# Design review: an antibody Fv against 5-hydroxyisourate hydrolase

Target, 5-hydroxyisourate hydrolase: MSATLSSHILDTHLGKPAADVAVTLHRVQDNGVATLLAHGTTNSDGRVTPDAWQFDTAIDSTERQLNIGRYTVTFDTQSYFDAQQLTAFYPQVVIDFVVNDASHYHVPLLLSAHGYSTYRGS

Starting Fv, with heavy (HC) and light (LC) chains each numbered sequentially: VH: QVQLVQSGAEVKKPGASVKVSCKASGYTFADFFIHWVRQAPGQGLEWMGYILPMLDIIKYNEKFKGKATMTSDTSASTAYMELSSLRSDDTAVYYCARSELFEMLRFDYWGQGTTVTVSS VL: DIVMTQSPSTLSASVGDRVTITCKASQSIEKYVAWYQQKPGKAPKLLISDASTLQSGVPSRFSGSGSGTEFTLTISSLQPDDFATYFCQQNYLLPTTFGQGTKLEIK

Computed backbone of the complex, before any changes:
Amino acid sequence: MSATLSSHILDTHLGKPAADVAVTLHRVQDNGVATLLAHGTTNSDGRVTPDAWQFDTAIDSTERQLNIGRYTVTFDTQSYFDAQQLTAFYPQVVIDFVVNDASHYHVPLLLSAHGYSTYRGS
Amino acid sequence: QVQLVQSGAEVKKPGASVKVSCKASGYTFADFFIHWVRQAPGQGLEWMGYILPMLDIIKYNEKFKGKATMTSDTSASTAYMELSSLRSDDTAVYYCARSELFEMLRFDYWGQGTTVTVSS
Amino acid sequence: DIVMTQSPSTLSASVGDRVTITCKASQSIEKYVAWYQQKPGKAPKLLISDASTLQSGVPSRFSGSGSGTEFTLTISSLQPDDFATYFCQQNYLLPTTFGQGTKLEIK
Repeated sequence: MSATLSSHILDTHLGKPAADVAVTLHRVQDNGVATLLAHGTTNSDGRVTPDAWQFDTAIDSTERQLNIGRYTVTFDTQSYFDAQQLTAFYPQVVIDFVVNDASHYHVPLLLSAHGYSTYRGS
Repeated sequence: QVQLVQSGAEVKKPGASVKVSCKASGYTFADFFIHWVRQAPGQGLEWMGYILPMLDIIKYNEKFKGKATMTSDTSASTAYMELSSLRSDDTAVYYCARSELFEMLRFDYWGQGTTVTVSS
Repeated sequence: DIVMTQSPSTLSASVGDRVTITCKASQSIEKYVAWYQQKPGKAPKLLISDASTLQSGVPSRFSGSGSGTEFTLTISSLQPDDFATYFCQQNYLLPTTFGQGTKLEIK
């Protein structure tokens, strides 16, 4: 069994979900080398659901899942701010996290032009 | 069951301050937004701002910046709003209201309201 | 700020009547409208979200419709419990704003 992952973005300045934001998922090896695992895009609710991740086809099929390990999720906030004609102080946001079991993981982003927060969701 | 219980009515003189409390029960307080909404006598509803207690994220309606200060105490499941330098036009009923993280502006539960009267 | 304008300000009706309350936004807010009922001395109660989604426990005689800039709340057959003030709210952008209210009175 492998873990599942969801994410979402709330724009706390506008008070609404951030849709159409590109999100990439990397596995981080013990030596710090990151390998692209999957990508996704937030939907109209600002979410990347567990079934929405598009795993990189260059990876062996048995590795196209969330095994125990260290990961980063990277949000392309540059494109989001560009679409609003705002200067992107945060051109991207990278959240580094650990998967320890086959449970569900939720890695959200609360975003504004001048700050962001994350928390361990469920 | 979700419940928001506010502190009692206040009568104040101009220039004073007042701190209104909103005690939550029946849900995990820290995980939900608490909004403050005022209603002046015979008038409609006006959004004042929110707090998300888990992350201590606070946003004010610009109209109330400098007038209102929002805080929370997660150990007591209580949100607070302090109004400073009170004037007669601050006389209103002040409500707290809850929203879910992704339904941020849908106020699903409300406190009973706190009447603040400012008179000389 | 997005201005929400309700009409009428006051509406007199009898039990059993069908009534409609209208709310206009100063710009498109897509479907992001909520409707609240408020009785004297009480807090508002959420009736409808997303223009037409009825909240749990709200009688089916309440319905909402609209998108863009015009929205309606309809009560298909008034009951005695329905005499109250009704507010629309845009929840498209902060600051969230409310209409001025429509007082529904018994005739």

Every structure and binding outcome described here was computed rather than measured.

## Trial 1: HC Leu52

The call for asparagine in place of HC Leu52 was that predicted binding fell sharply. Leucine had only grazed target Leu110, yet the variant could not be placed reliably on the target. So small a contact hardly explained the loss; leucine may have supported the shape of CDR-H2. The starting design remained the parent.

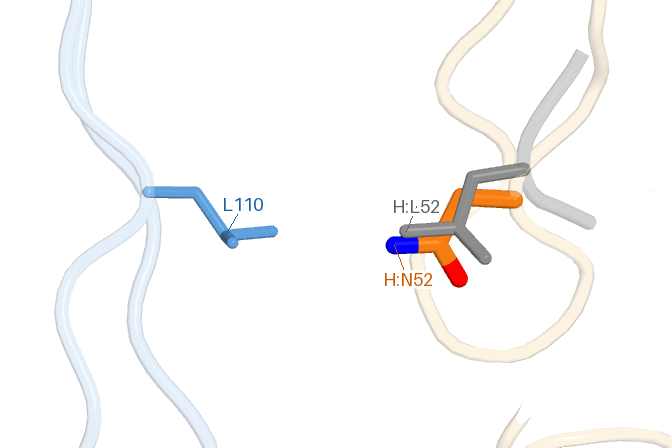
Asparagine (orange) in place of HC Leu52 (gray), with target Leu110 (blue). Here and below, any dashes link polar atoms that lie close in one sampled model; the description keeps to bonds found in a majority of the models.

## Trial 2: LC Leu93

After the swap to glycine in place of LC Leu93, the modelled interaction was essentially undisturbed. Leucine had rested against target Leu14, which glycine scarcely reached, suggesting that this packing contributed little. The parent was kept.

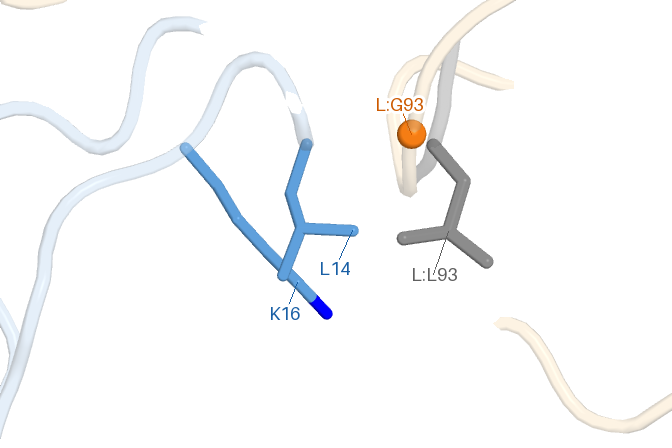
Glycine in place of LC Leu93, with target Leu14 and Lys16.

## Trial 3: HC Leu105

The computed estimate was that serine in place of HC Leu105 left binding about unchanged. Both residues merely brushed target Gly15, so there was apparently little hydrophobic contact to lose. Leucine stayed.

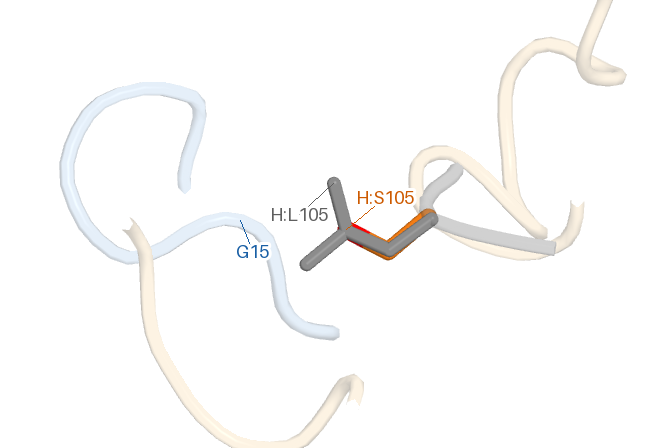
Serine in place of HC Leu105, with target Gly15.

## Trial 4: HC Leu101

Incorporating isoleucine in place of HC Leu101 was predicted to boost affinity. Both isomers packed against target Tyr119, so the contacts did not explain the gain. Branching nearer the backbone may have suited this part of CDR-H3 better. The variant became the parent.

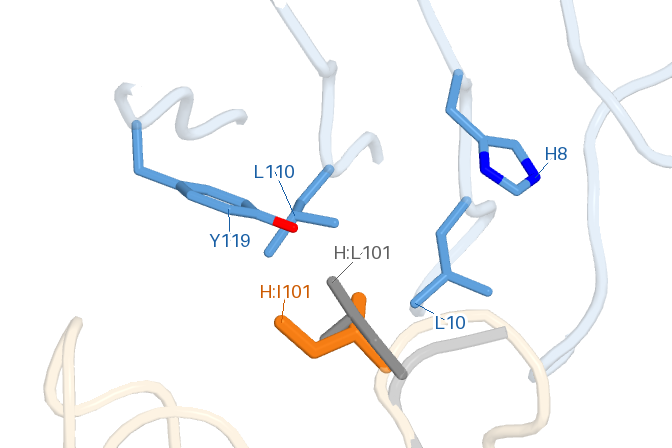
Isoleucine in place of HC Leu101, with target His8, Leu10, Leu110 and Tyr119.

## Trial 5: HC Leu55

With phenylalanine in place of HC Leu55, the binder was predicted to hold the target more tightly. Leucine had packed against target Tyr119 alone, whereas phenylalanine also reached Leu110 and Ser117 on the target's strands. The broad ring probably covered this largely hydrophobic patch more completely. The swap was carried forward.

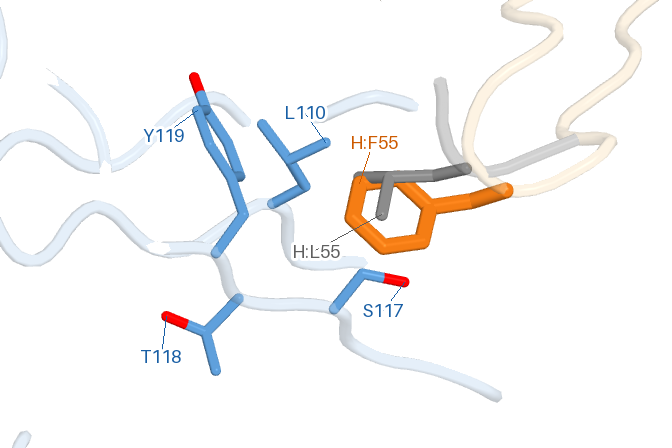
Phenylalanine in place of HC Leu55, with target Leu110, Ser117, Thr118 and Tyr119.

## Trial 6: HC Phe55 and Ile101

For leucine in place of HC Phe55 together with tryptophan in place of HC Ile101, the call was a steep drop in predicted binding. Both old residues had met target Tyr119, but no dependable arrangement emerged for the new complex. The variant differed from the trial 4 design only by tryptophan, suggesting that the indole was too bulky. Neither swap was kept.

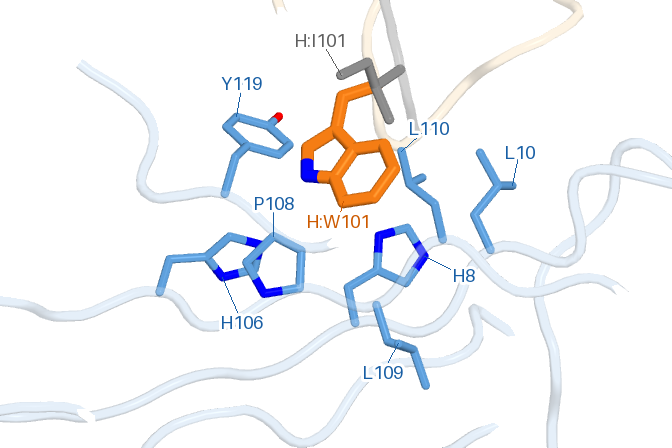
Tryptophan in place of HC Ile101, with target residues including His8, Leu10, Pro108, Leu110 and Tyr119.

## Trial 7: LC Tyr32

Due to lysine in place of LC Tyr32, the modelled interaction was reinforced. Tyrosine had skimmed target Ser44 and Asp45, while lysine made no lasting contact. Longer-range attraction to the negative Asp45 was plausible, though no direct contact accounted for the gain. Lysine joined the parent.

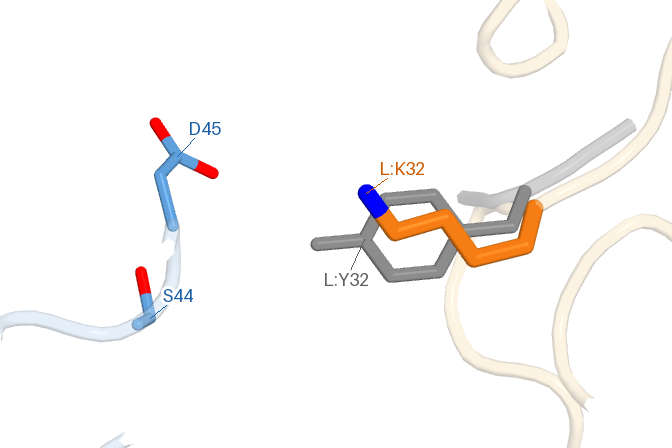
Lysine in place of LC Tyr32, with target Ser44 and Asp45.

## Trial 8: HC Leu105

The prediction was that tyrosine in place of HC Leu105 greatly weakened binding. Where leucine had hardly met target Gly15, tyrosine packed against it and hydrogen-bonded to its backbone, and HC Ile57 gained contact with target Thr12. However, HC Lys59 lost its hydrogen bond and packing with target His13, and LC Leu93 lost its packing with target Leu14. Accommodating the long aromatic side chain probably shifted the binder on this loop. The parent stood.

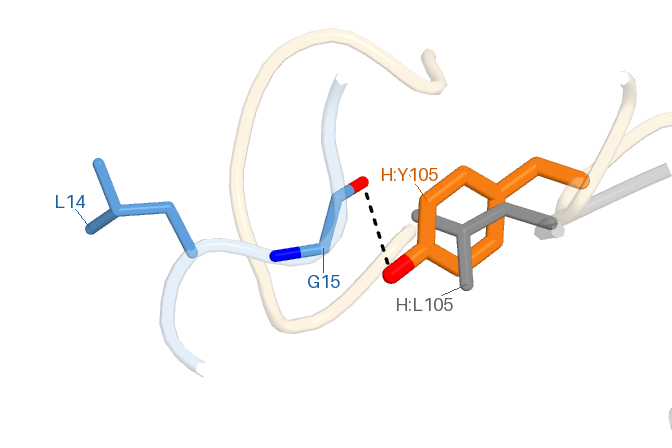
Tyrosine in place of HC Leu105, with target Leu14 and Gly15.

## Trial 9: HC Phe55

Incorporating glycine in place of HC Phe55 was expected to reduce affinity. The ring's contacts with target Leu110, Ser117 and Tyr119 vanished. HC Ile57 picked up target Leu110, apparently too little to replace a whole aromatic face. Phenylalanine was retained.

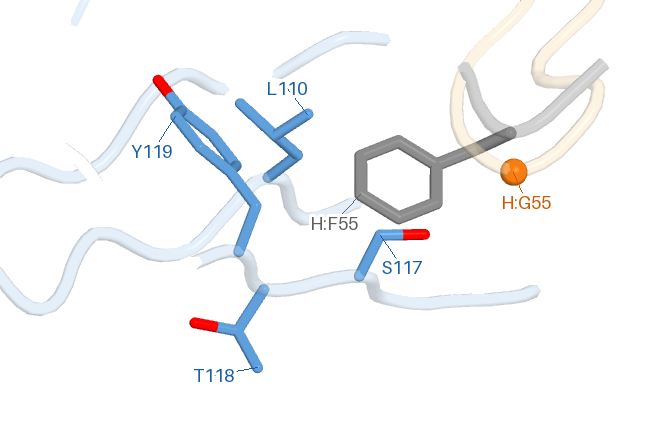
Glycine in place of HC Phe55, with target Leu110, Ser117, Thr118 and Tyr119.

## Trial 10: HC Ala30

With serine in place of HC Ala30, the modelled binder appeared to bind about as tightly. Neither residue engaged the target consistently, so the added hydroxyl had no evident partner there. The parent was unchanged.

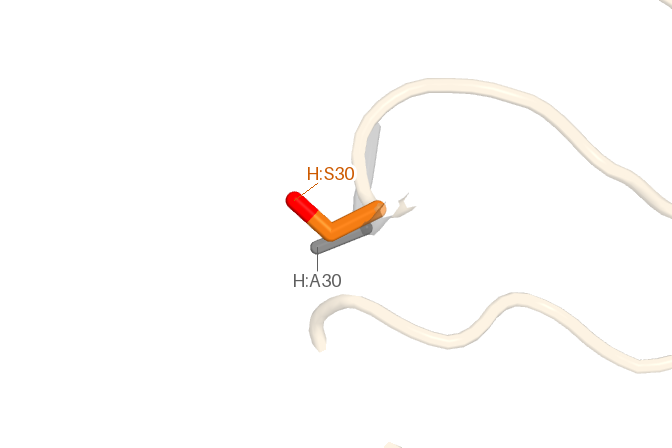
Serine in place of HC Ala30, with no target residue near enough to draw.

## Trial 11: LC Tyr92

The call for proline in place of LC Tyr92 was that predicted binding was far lower. Tyrosine had hydrogen-bonded to target Lys16; proline made only glancing contact with target Leu14, Gly15 and Lys16. HC Lys59 also stopped packing against target His13. Besides removing a hydrogen bond, proline may have distorted CDR-L3 by restricting its backbone. The swap was dropped.

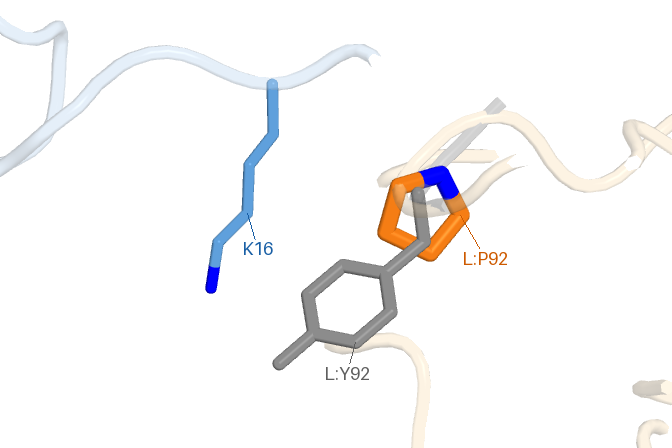
Proline in place of LC Tyr92, with target Lys16.

## Trial 12: HC Leu105

Histidine in place of HC Leu105 left the computed strength of the interaction largely undisturbed. It turned leucine's faint contact with target Gly15 into a hydrogen bond to that residue's backbone, without the losses seen with tyrosine. The smaller ring presumably fitted, but the bond seemed to add little. Leucine stayed.

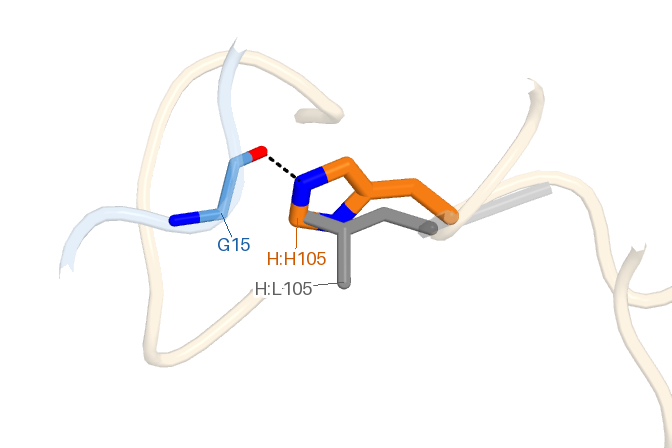
Histidine in place of HC Leu105, with target Gly15.

## Trial 13: HC Met104

The computed estimate was that alanine in place of HC Met104 weakened binding. Methionine had spanned target Leu10 and Gly15, while alanine reached only Leu10. A long, flexible side chain likely filled the space beside the glycine as a methyl group could not. Methionine was kept.

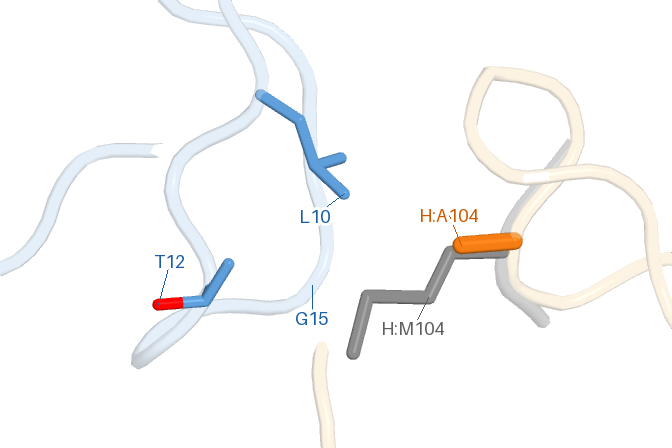
Alanine in place of HC Met104, with target Leu10, Thr12 and Gly15.

## Trial 14: LC Asn91 and Leu93

Incorporating threonine in place of LC Asn91 and isoleucine in place of LC Leu93 raised predicted affinity. Position 91 had no persistent target contact before or after, and isoleucine lay against target Leu14 and Lys16, as the parent's leucine had. Between them, LC Tyr92 gained packing against target Lys16. The two β-branched residues may have steadied the loop, but neither could be credited alone. Both were carried forward.

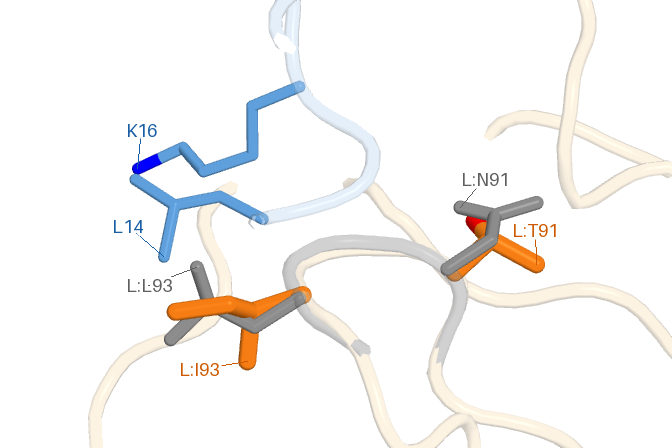
Threonine in place of LC Asn91 and isoleucine in place of LC Leu93, with target Leu14 and Lys16.

## Trial 15: HC Phe55

With arginine in place of HC Phe55, the binder was predicted to bind less tightly. Arginine kept contact with target Ser117 and hydrogen-bonded to the backbone of target Thr118, but gave up target Leu110 and Tyr119. A polar bond seemed a poor trade for that hydrophobic packing. The parent was retained.

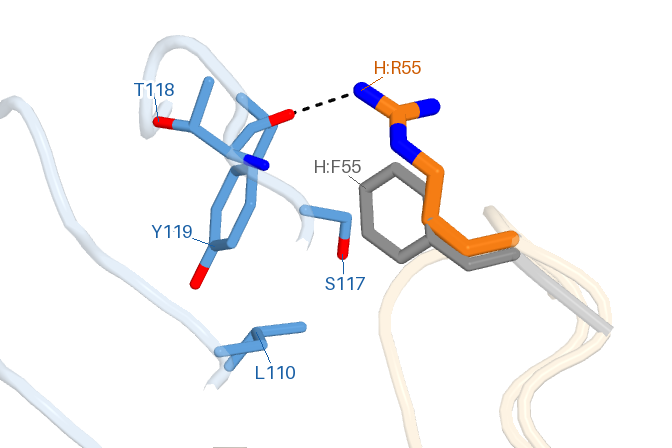
Arginine in place of HC Phe55, with target Leu110, Ser117, Thr118 and Tyr119.

## Trial 16: HC Ile57

The call for leucine in place of HC Ile57 was that predicted binding was roughly flat. Isoleucine had lightly touched target Thr12, Leu110 and Ser117, while leucine settled against Thr12 alone. One firmer contact may have offset the faint ones. The swap was not adopted.

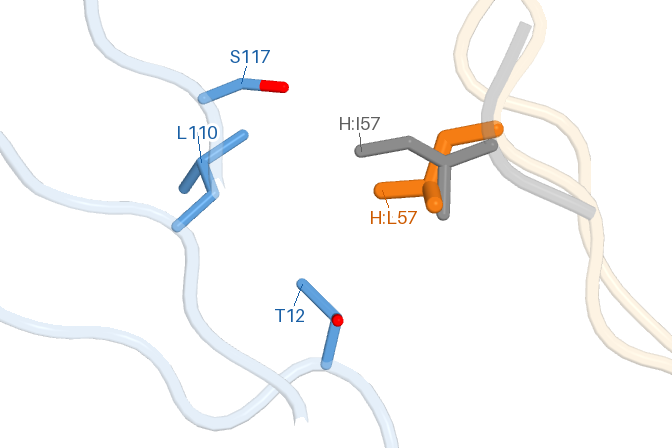
Leucine in place of HC Ile57, with target Thr12, Leu110 and Ser117.

## The best design

The trial 14 variant was the best overall, with predicted binding far better than the start. It carried HC Phe55 and Ile101, and LC Lys32, Thr91 and Ile93.

Final sequence: VH: QVQLVQSGAEVKKPGASVKVSCKASGYTFADFFIHWVRQAPGQGLEWMGYILPMFDIIKYNEKFKGKATMTSDTSASTAYMELSSLRSDDTAVYYCARSEIFEMLRFDYWGQGTTVTVSS VL: DIVMTQSPSTLSASVGDRVTITCKASQSIEKKVAWYQQKPGKAPKLLISDASTLQSGVPSRFSGSGSGTEFTLTISSLQPDDFATYFCQQTYILPTTFGQGTKLEIK

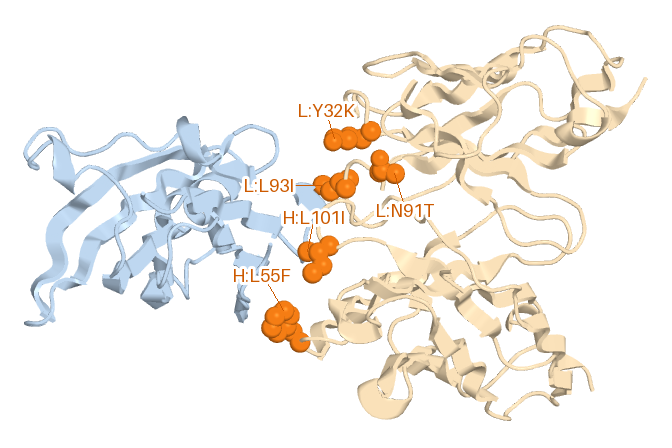
The final complex, with the target pale blue, the binder pale orange and side chains that differ from the start as orange spheres.

## What this target wants

The predictions favored hydrophobic coverage of two target patches. On one, HC Phe55 spanned target Leu110, Ser117 and Tyr119, with HC Met54 and Ile101 also against Tyr119. An aromatic ring did best at HC 55, and a compact β-branched side chain at HC 101. On the other, HC Phe33, Phe102 and Met104 gathered around target Leu10. HC Phe102 also reached target His8, Ile9 and Pro108, and HC 104 seemed to need enough length to reach target Gly15.

Along target Thr12 to Lys16, the favored design combined packing with hydrogen bonds: HC Tyr50 to the Thr12 backbone, HC Lys59 to His13, LC Leu94 backbone to backbone with Leu14, and LC Tyr92 to Lys16. Of these four, only LC Tyr92 was varied. Lysine at LC 32 and the pairing of LC Thr91 with Ile93 were also favored.

The predictions argued against asparagine at HC 52, glycine or arginine at HC 55, alanine at HC 104, proline at LC 92, and large aromatics at HC 101 or 105. New hydrogen bonds brought no predicted benefit when they came at the expense of existing packing.